# Substitutions in an Antibody Fv Against an Acinetobacter SPOR Domain

The target was a SPOR domain-containing protein from Acinetobacter, possibly only one domain of the full protein. The site lay across its β-strands and the neighboring loops and helices.

Target sequence: EKRQAEADKKAAEAKRQAEAEKKAEAEKARELLENGDKKWMVQVALAANQANADAVVSKLRAKGYKVTTSPTSKGIRIMVGPAKDRDTADAARKKITSDSSLNMKSAWVIDWVPLDQR

Starting antibody Fv: VH: EVQLVQSGAEVKKPGESLKISCKGSGYTFTFYPIGWVRQMPGKGLEWMGMIAPRSGSAYYSEKFKVQVTISADKSISTAYLQWSSLKASDTAMYYCARLDPDRFGAMDYWGQGTLVTVSS VL: DIVMTQTPLSLSVTPGQPASISCRSSQSSLQSLILMIVHWYLQKPGQSPQLLIYEIDKRYSGVPDRFSGSGSGTDFTLKISRVEAEDVGVYYCMQGQGSLITFGQGTKVEIK

In silico complex, binder last:
């Protein structure tokens, strides 16, 4: 009787644990589907050619920013990032837009997927 | 299909508060900012600002920065534009639009508009 | 800060004839290392605006090839090679990203 009651309690606890794990896995799967491989980036400029892009990249890197570039049909997109999370990206955007030496007041945080993953 | 559906027309008095909505469907809501555009009677389009729903970051034009609040509830794919105290000069058509970051902010889908009338 | 000036503000066009709309930026500091990207929208009578041309010269899905965009620097142009009755409405250029988006004043196109 005591052993059966303990076995039943263990079985109920295992069932609750299994349901909690299933729910956690479903939540993780939903997050991956919604967010995927998107990167937190701060888009700062579009340059007409590689020489102009290199100049902008050098300016940003001299200030300690991690710079990512991506070709487009109109030029070279210049972004700061990837950042590890939105708060880091937003802090970088605020710092960039407030830095008068950069003159990049239209910088904004975007969710970006690298071209090779499109 | 992608749709942006806005809340219905509003008739208000000066000093009243108002919150209008823009519900997105047919796409992943958090991938695209939602912008708000004002059109006063007989006038052109004016940029008000936008919300990036994933981050919750709002961006405002300088003109509207202290006049309105832009927000979103990503759990129901809805963006909001709100006033704490309406003025008669807020009478206008208000559009929401989806911005595509990969197309340099092109607004590829627009809501049907919400007419706000503020009069005594 | 950035003003986009459209000319003309109004056009009255005989059906089948071409139309041309100019959009010019006040922002001369963009003549340095950074490009300006302009998009065009059409607002037909009683309707919401709709995307027509994006990234200066790319036609949006479903837009007829009689519409074309061009430009660089601070000067941008929208052309309609043969205006049809369904093309009436107000055309807007737009530049910018984030908080610094600016529309032109609009160009009303009518059939005469």
């Amino acid at each position: 009787e005591k052993r059966q009651a303990e076995a039943d309690k263990k079985a109920a606890e295992a069932k609750r644990q299994a349901e909690a794990e299933k729910k956690a896995e479903a939540e993780k799967a939903r997050e991956l589907l919604e967010n995927g491989d998107k990167k937190w980036m701060v888009q700062v400029a579009l340059a007409a050619n590689q020489a102009n892009a290199d100049a902008v990249v050098s300016k940003l890197r001299a200030k300690g920013y991690k710079v990512t570039t991506s070709p487009t049909s109109k030029g070279i997109r210049i972004m700061v990032g990837p950042a590890k999370d939105r708060d880091t990206a937003d802090a970088a955007r605020k710092k960039i837009t407030s830095d008068s030496s950069l003159n990049m007041k239209s910088a904004w945080v975007i969710d970006w997927v690298p071209l090779d993953q499109r | 299909e992608v749709q942006l559906v806005q809340s219905g027309a509003e008739v208000k008095k000066p000093g009243e508060s108002l919150k209008i909505s823009c519900k997105g469907s047919g796409y992943t809501f958090t991938f695209y900012p939602i912008g708000w555009v004002r059109q006063m009677p007989g006038k052109g389009l004016e940029w008000m600002g936008m919300i990036a729903p994933r981050s919750g970051s709002a961006y405002y034009s300088e003109k509207f920065k202290v006049q309105v609040t832009i927000s979103a509830d990503k759990s129901i794919s809805t963006a909001y534009l709100q006033w704490s105290s309406l003025k008669a000069s807020d009478t206008a058509m208000y559009y929401c639009a989806r911005l595509d970051p990969d197309r340099f902010g092109a607004m590829d889908y627009w809501g049907q508009g919400t007419l706000v009338t503020v009069s005594s | 800060d950035i003003v986009m000036t459209q000319t003309p503000l109004s056009l009255s066009v005989t059906p089948g004839q071409p139309a041309s709309i100019s959009c010019r930026s006040s922002q001369s500091s963009l003549q340095s290392l950074i490009l300006m990207i302009v998009h065009w929208y059409l607002q037909k009578p009683g309707q919401s605006p709709q995307l027509l041309i994006y990234e200066i010269d790319k036609r949006y899905s479903g837009v007829p090839d009689r519409f074309s965009g061009s430009g660089s620097g601070t000067d941008f142009t929208l052309k309609i090679s043969r205006v049809e009755a369904e093309d009436v409405g107000v055309y807007y250029c737009m530049q910018g990203q984030g908080s610094l988006i600016t529309f032109g004043q609009g160009t009303k196109v009518e059939i005469k």

Residues are numbered sequentially along each chain, without an antibody numbering scheme. However plausible they seem, the structures and binding effects described here were computed, and none was measured. Each trial modified the baseline, the best design up to that point.

## Trial 1: Heavy-chain D102T

The heavy-chain D102T variant was predicted to bind about as tightly as the starting design. In CDR-H3, Asp102 had formed a salt bridge with target Arg118, whereas threonine found no lasting partner. The ion pair apparently contributed little, as is common where water competes for the charges. The baseline was unchanged.

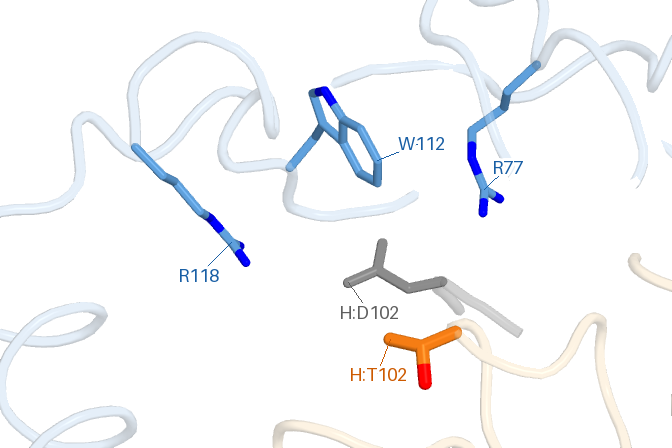
Heavy-chain D102T, with the old side chain gray, the new one orange, and target Arg77, Trp112 and Arg118 blue. The close-ups each come from a single predicted structure, whose polar contacts are dashed; the text goes by what most predictions agree on, which may be fewer bonds.

## Trial 2: Light-chain M36I

Our model estimated that light-chain M36I boosted binding. Neither side chain at this CDR-L1 position made steady contact with the target. Nearby, light-chain Ser32 gained a backbone hydrogen bond to target Asn52, while heavy-chain Arg54, heavy-chain Pro101 and light-chain Lys58 lost contacts with target Trp40, Trp108 and Ser73, respectively. The β-branched isoleucine may have adjusted the loop's shape, but the contacts did not fully explain the gain. This variant became the baseline.

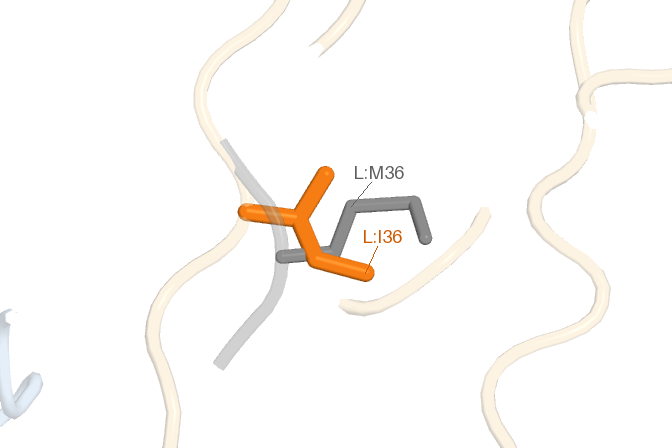
Light-chain M36I, with no target residue near enough to be drawn.

## Trial 3: Heavy-chain F31L

According to the structural model, heavy-chain F31L left binding essentially unaffected. Phe31 of CDR-H1 had rested against target Arg30 and Glu34. Leucine gave up these contacts, while heavy-chain Ser57 gained a hydrogen bond to target Asp90. Either the ring mattered little or the new bond compensated. The substitution was not kept.

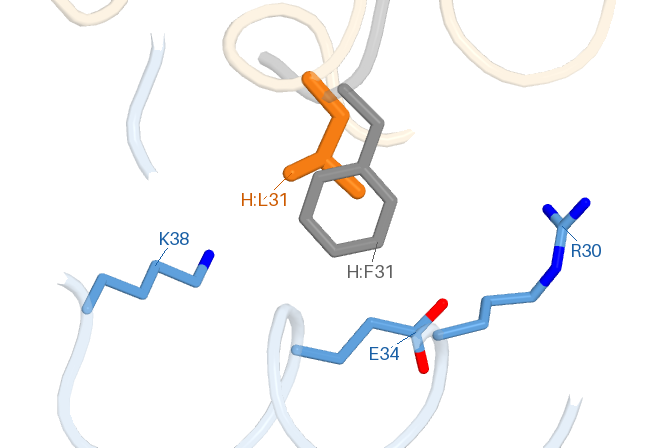
Heavy-chain F31L with target Arg30, Glu34 and Lys38.

## Trial 4: Heavy-chain S55D with light-chain Q31L and L35M

The variant combining heavy-chain S55D with light-chain Q31L and L35M was predicted to bind less tightly than the baseline. Heavy-chain Asp55 preserved serine's contacts with target Trp40 and Arg86, and light-chain position 31 stayed unengaged. Light-chain Met35 retained leucine's contacts, including a main-chain hydrogen bond with target Leu46, and also reached target Ala47.

The losses occurred elsewhere: light-chain Ser32 released target Asn52, and light-chain Gln97 released target Leu46. The light-chain loops may have shifted, although no single substitution could be blamed. The set was discarded.

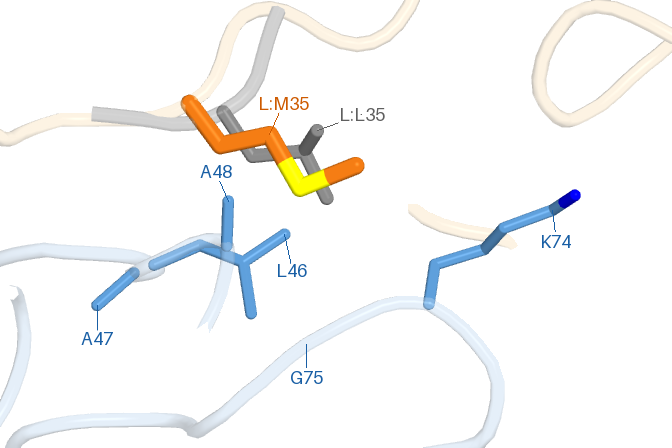
Light-chain L35M with target Leu46, Ala47, Ala48, Lys74 and Gly75.

## Trial 5: Heavy-chain Y59W

Our model estimated that heavy-chain Y59W greatly diminished binding. In CDR-H2, Tyr59 had lain against target Arg93 and Trp108 and hydrogen-bonded to the backbone of target Val109. The variant could not be placed reliably on the target, so its contacts were unknown. Tryptophan is bulkier and lacks the hydroxyl, and it probably could not reproduce both the fit and the bond. Tyrosine was retained.

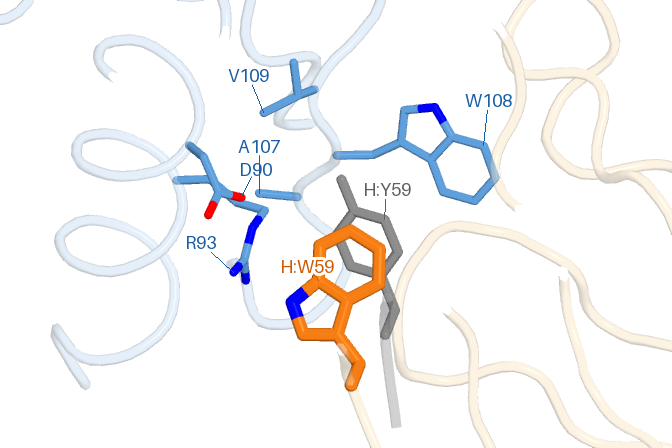
Heavy-chain Y59W with target Asp90, Arg93, Ala107, Trp108 and Val109.

## Trial 6: Light-chain I37E

According to the structural model, light-chain I37E sharply decreased binding. Ile37 of CDR-L1 had nestled against target Leu46 and Lys74, and no dependable arrangement of the complex emerged with glutamate. Although a nearby lysine might seem to invite an acid, its hydrocarbon stem can form a nonpolar surface together with leucine. Burying a carboxylate there was probably costly. Isoleucine stayed.

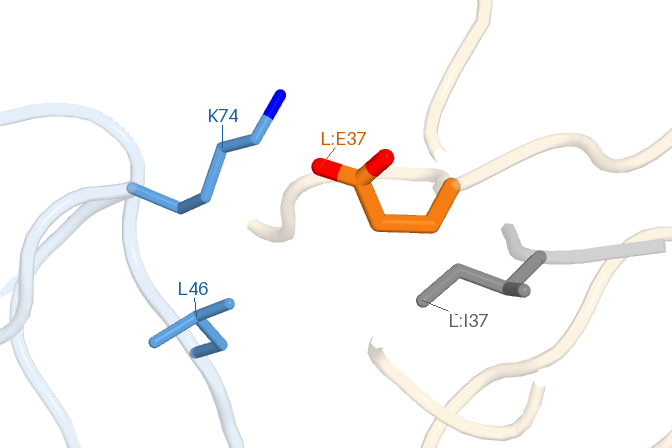
Light-chain I37E with target Leu46 and Lys74.

## Trial 7: Heavy-chain F31S, D100E and F104W

The variant carrying heavy-chain F31S, D100E and F104W was predicted to bind more weakly than the baseline. Ser31 lost phenylalanine's contacts with target Arg30 and Glu34, and position 100 had no steady partner before or after. Trp104 kept target Leu46 but exchanged target Thr72 and Lys74 for Gln43. Heavy-chain Arg54 regained target Trp40, while light-chain Gln97 lost target Leu46. The larger ring may have crowded this region, but its effect was not isolated. None of these substitutions was kept.

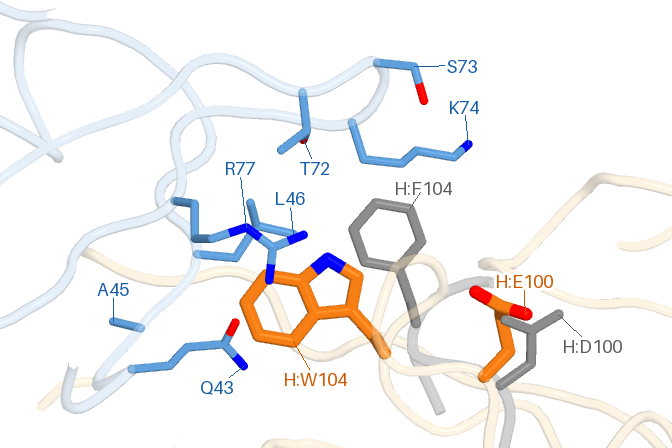
Heavy-chain F104W and D100E with target residues including Gln43, Leu46, Thr72 and Lys74.

## Trial 8: Heavy-chain F104L with light-chain Q97L and G98M

Our model estimated that heavy-chain F104L with light-chain Q97L and G98M severely diminished binding. Heavy-chain Leu104 held target Thr72 and Lys74 but lost Leu46. In CDR-L3, Leu97 touched target Ala45 as well as Leu46, and Met98 leaned on target Trp108, which glycine had only grazed. Light-chain Glu55 and Lys58 gained hydrogen bonds to target Ser73.

However, light-chain Ser99 lost its main-chain hydrogen bond with target Ser106. Glycine permits unusual backbone angles, so replacing it may have distorted the loop, although the combined trial could not establish this. The baseline stood.

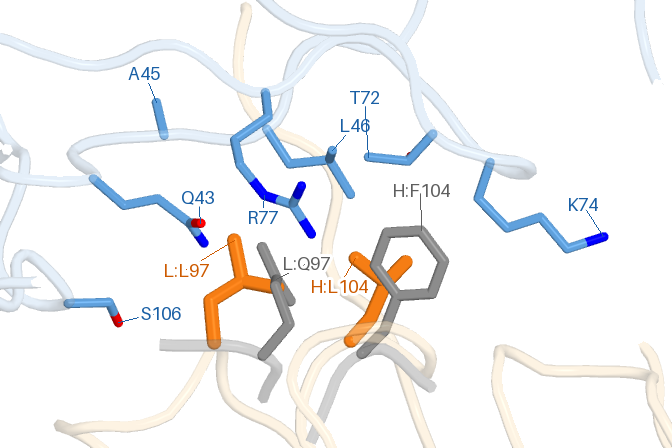
Heavy-chain F104L and light-chain Q97L with target residues including Ala45, Leu46, Thr72, Lys74 and Ser106.

## Trial 9: Heavy-chain S57I

According to the structural model, heavy-chain S57I greatly increased binding. Ser57 of CDR-H2 had merely brushed target Asp90, whereas isoleucine fitted against target Arg86, Asp90 and Val109. It probably filled an underused space, covering the valine and the carbon portions of the charged side chains. This variant became the baseline, with light-chain M36I still in place.

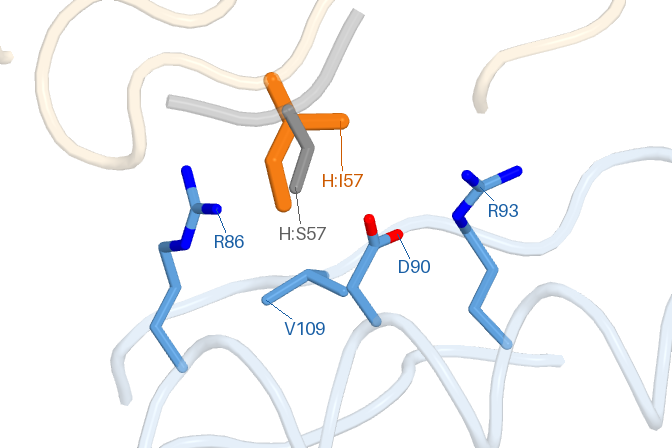
Heavy-chain S57I with target Arg86, Asp90, Arg93 and Val109.

## Trial 10: Heavy-chain R103E

The heavy-chain R103E variant was predicted to bind about as tightly as the baseline. Arg103 had made only glancing contact with target Glu19 and Lys22, and glutamate formed a salt bridge with that lysine. Heavy-chain Asp100 also paired with target Arg30, while heavy-chain Phe31 and Pro101 picked up target Glu34 and Trp108, respectively. The cost of stripping water from the charges may have offset their attraction. The substitution was not adopted.

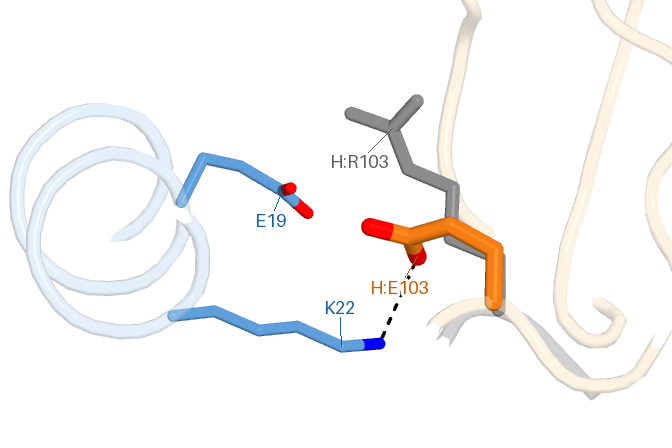
Heavy-chain R103E with target Glu19 and Lys22.

## Trial 11: Heavy-chain S55W

Our model estimated that heavy-chain S55W diminished binding. Tryptophan maintained serine's contacts with target Trp40 and Arg86, including the backbone hydrogen bond, and extended to target Asp111. Meanwhile, heavy-chain Arg54 lost its packing against that aspartate, suggesting that the indole had displaced a better-suited neighbor. Serine was retained.

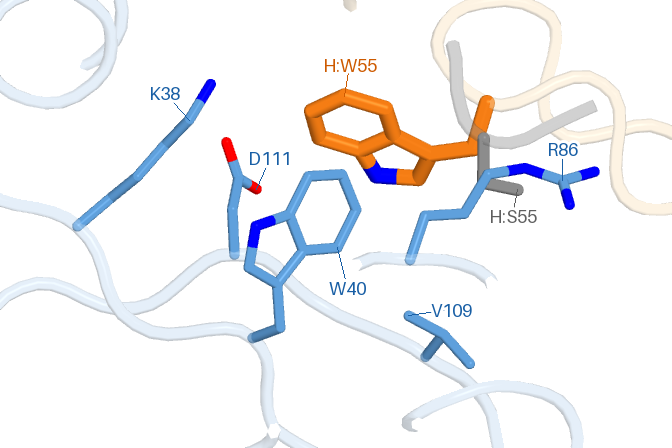
Heavy-chain S55W with target Lys38, Trp40, Arg86, Val109 and Asp111.

## Trial 12: Light-chain Q31E

According to the structural model, light-chain Q31E made little difference to binding. Gln31 had touched target Asn103 in this baseline, and glutamate made no persistent contact. This CDR-L1 interaction therefore appeared dispensable, and the baseline was unchanged.

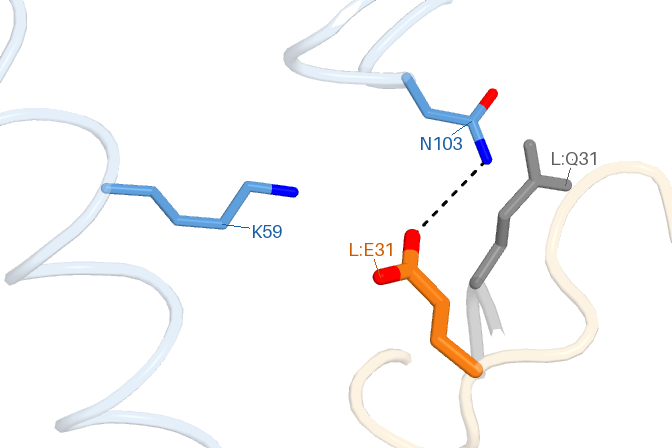
Light-chain Q31E with target Lys59 and Asn103.

## Trial 13: Heavy-chain P101I, F104L and G105L

The variant with heavy-chain P101I, F104L and G105L was predicted to bind more tightly than the baseline. In CDR-H3, Pro101 and Gly105 had lacked steady contacts. Ile101 and Leu105 both settled against target Trp108, and Ile101 added a backbone hydrogen bond to target Arg77. Leu104 again kept target Thr72 and Lys74 while losing Leu46.

Elsewhere, heavy-chain Arg54, light-chain Leu35 and light-chain Glu55 gained contacts with target Trp40, Ala47 and Ser73, respectively. Heavy-chain Phe31 and Ser55 lost packing against target Arg30 and Arg86, and light-chain Ser99 lost a hydrogen bond to target Ala107. Fuller burial of target Trp108 was a plausible source of the gain, but the credit belonged to the whole set, which entered the baseline.

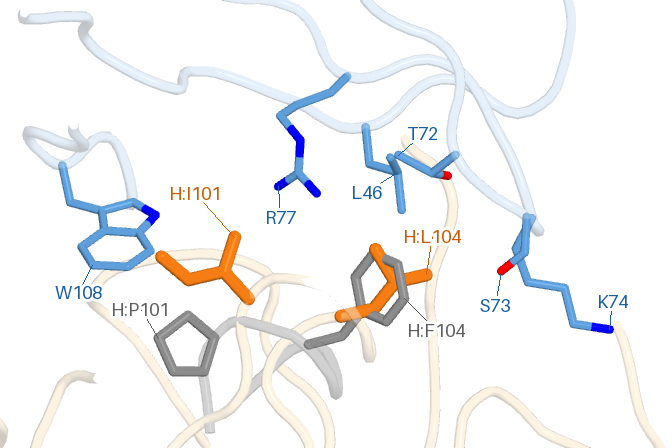
Heavy-chain F104L and P101I with target residues including Leu46, Thr72, Lys74, Arg77 and Trp108.

## Trial 14: Heavy-chain P33A, G56S and I101V

Our model estimated that heavy-chain P33A, G56S and I101V together did not appreciably change binding. Ala33 only skimmed target Trp108, where proline had sat closely, and Ser56, like glycine, hardly reached target Arg86. Val101 preserved isoleucine's contacts with target Arg77 and Trp108, suggesting that a smaller branched residue could serve there. The set was not carried forward.

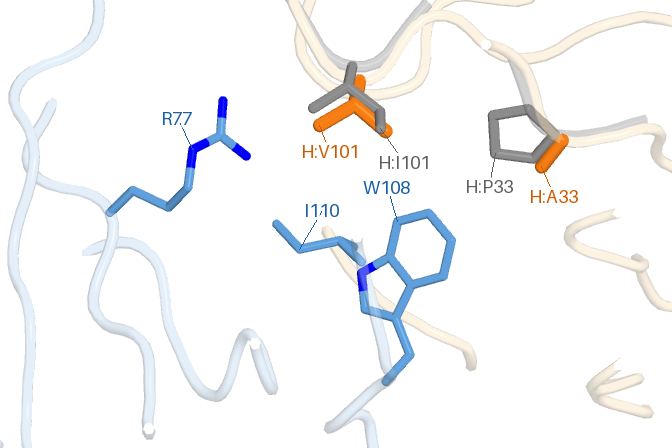
Heavy-chain I101V and P33A with target Arg77, Trp108 and Ile110.

## The resulting design

The best design was that of Trial 13, carrying light-chain M36I and heavy-chain S57I, P101I, F104L and G105L. It was predicted to bind far better than the starting Fv, and its interface was modelled with confidence.

Final sequence: VH: EVQLVQSGAEVKKPGESLKISCKGSGYTFTFYPIGWVRQMPGKGLEWMGMIAPRSGIAYYSEKFKVQVTISADKSISTAYLQWSSLKASDTAMYYCARLDIDRLLAMDYWGQGTLVTVSS VL: DIVMTQTPLSLSVTPGQPASISCRSSQSSLQSLILIIVHWYLQKPGQSPQLLIYEIDKRYSGVPDRFSGSGSGTDFTLKISRVEAEDVGVYYCMQGQGSLITFGQGTKVEIK

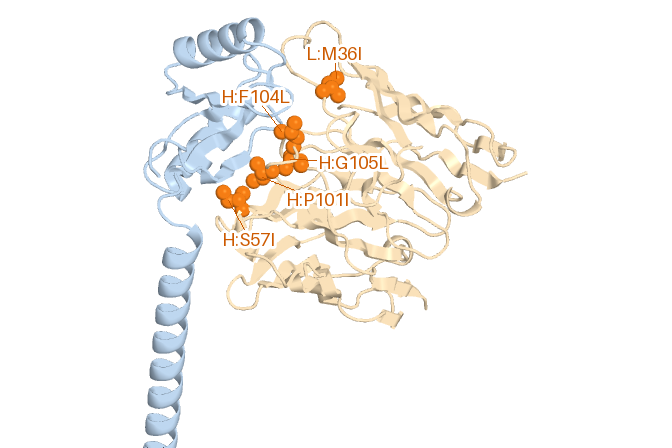
The whole final complex, with the target pale blue, the binder pale orange, and side chains that differ from the start as orange spheres.

## What the target wants from a binder

The predictions favored nonpolar coverage around target Trp108 and Val109. On the heavy chain, this meant isoleucine at 57, tyrosine with its hydrogen bond at 59, and, as a group, branched aliphatic residues at 101, 104 and 105, with 104 facing target Thr72 and Lys74. On the light chain, they favored isoleucine at 37 against target Leu46 and Lys74, with isoleucine at 36 apparently helping indirectly. Main-chain hydrogen bonds from light-chain Leu35 and Ser99 to target Leu46 and Ser106 appeared worth preserving.

The predictions disfavored tryptophan at heavy-chain 55 or 59, an acid at light-chain 37, and combinations that cost the light-chain loops their backbone hydrogen bonds to target Asn52 or Ser106. Removing or adding salt bridges at heavy-chain 102 and 103 changed little, so well-fitted nonpolar side chains were the more promising route to tighter predicted binding.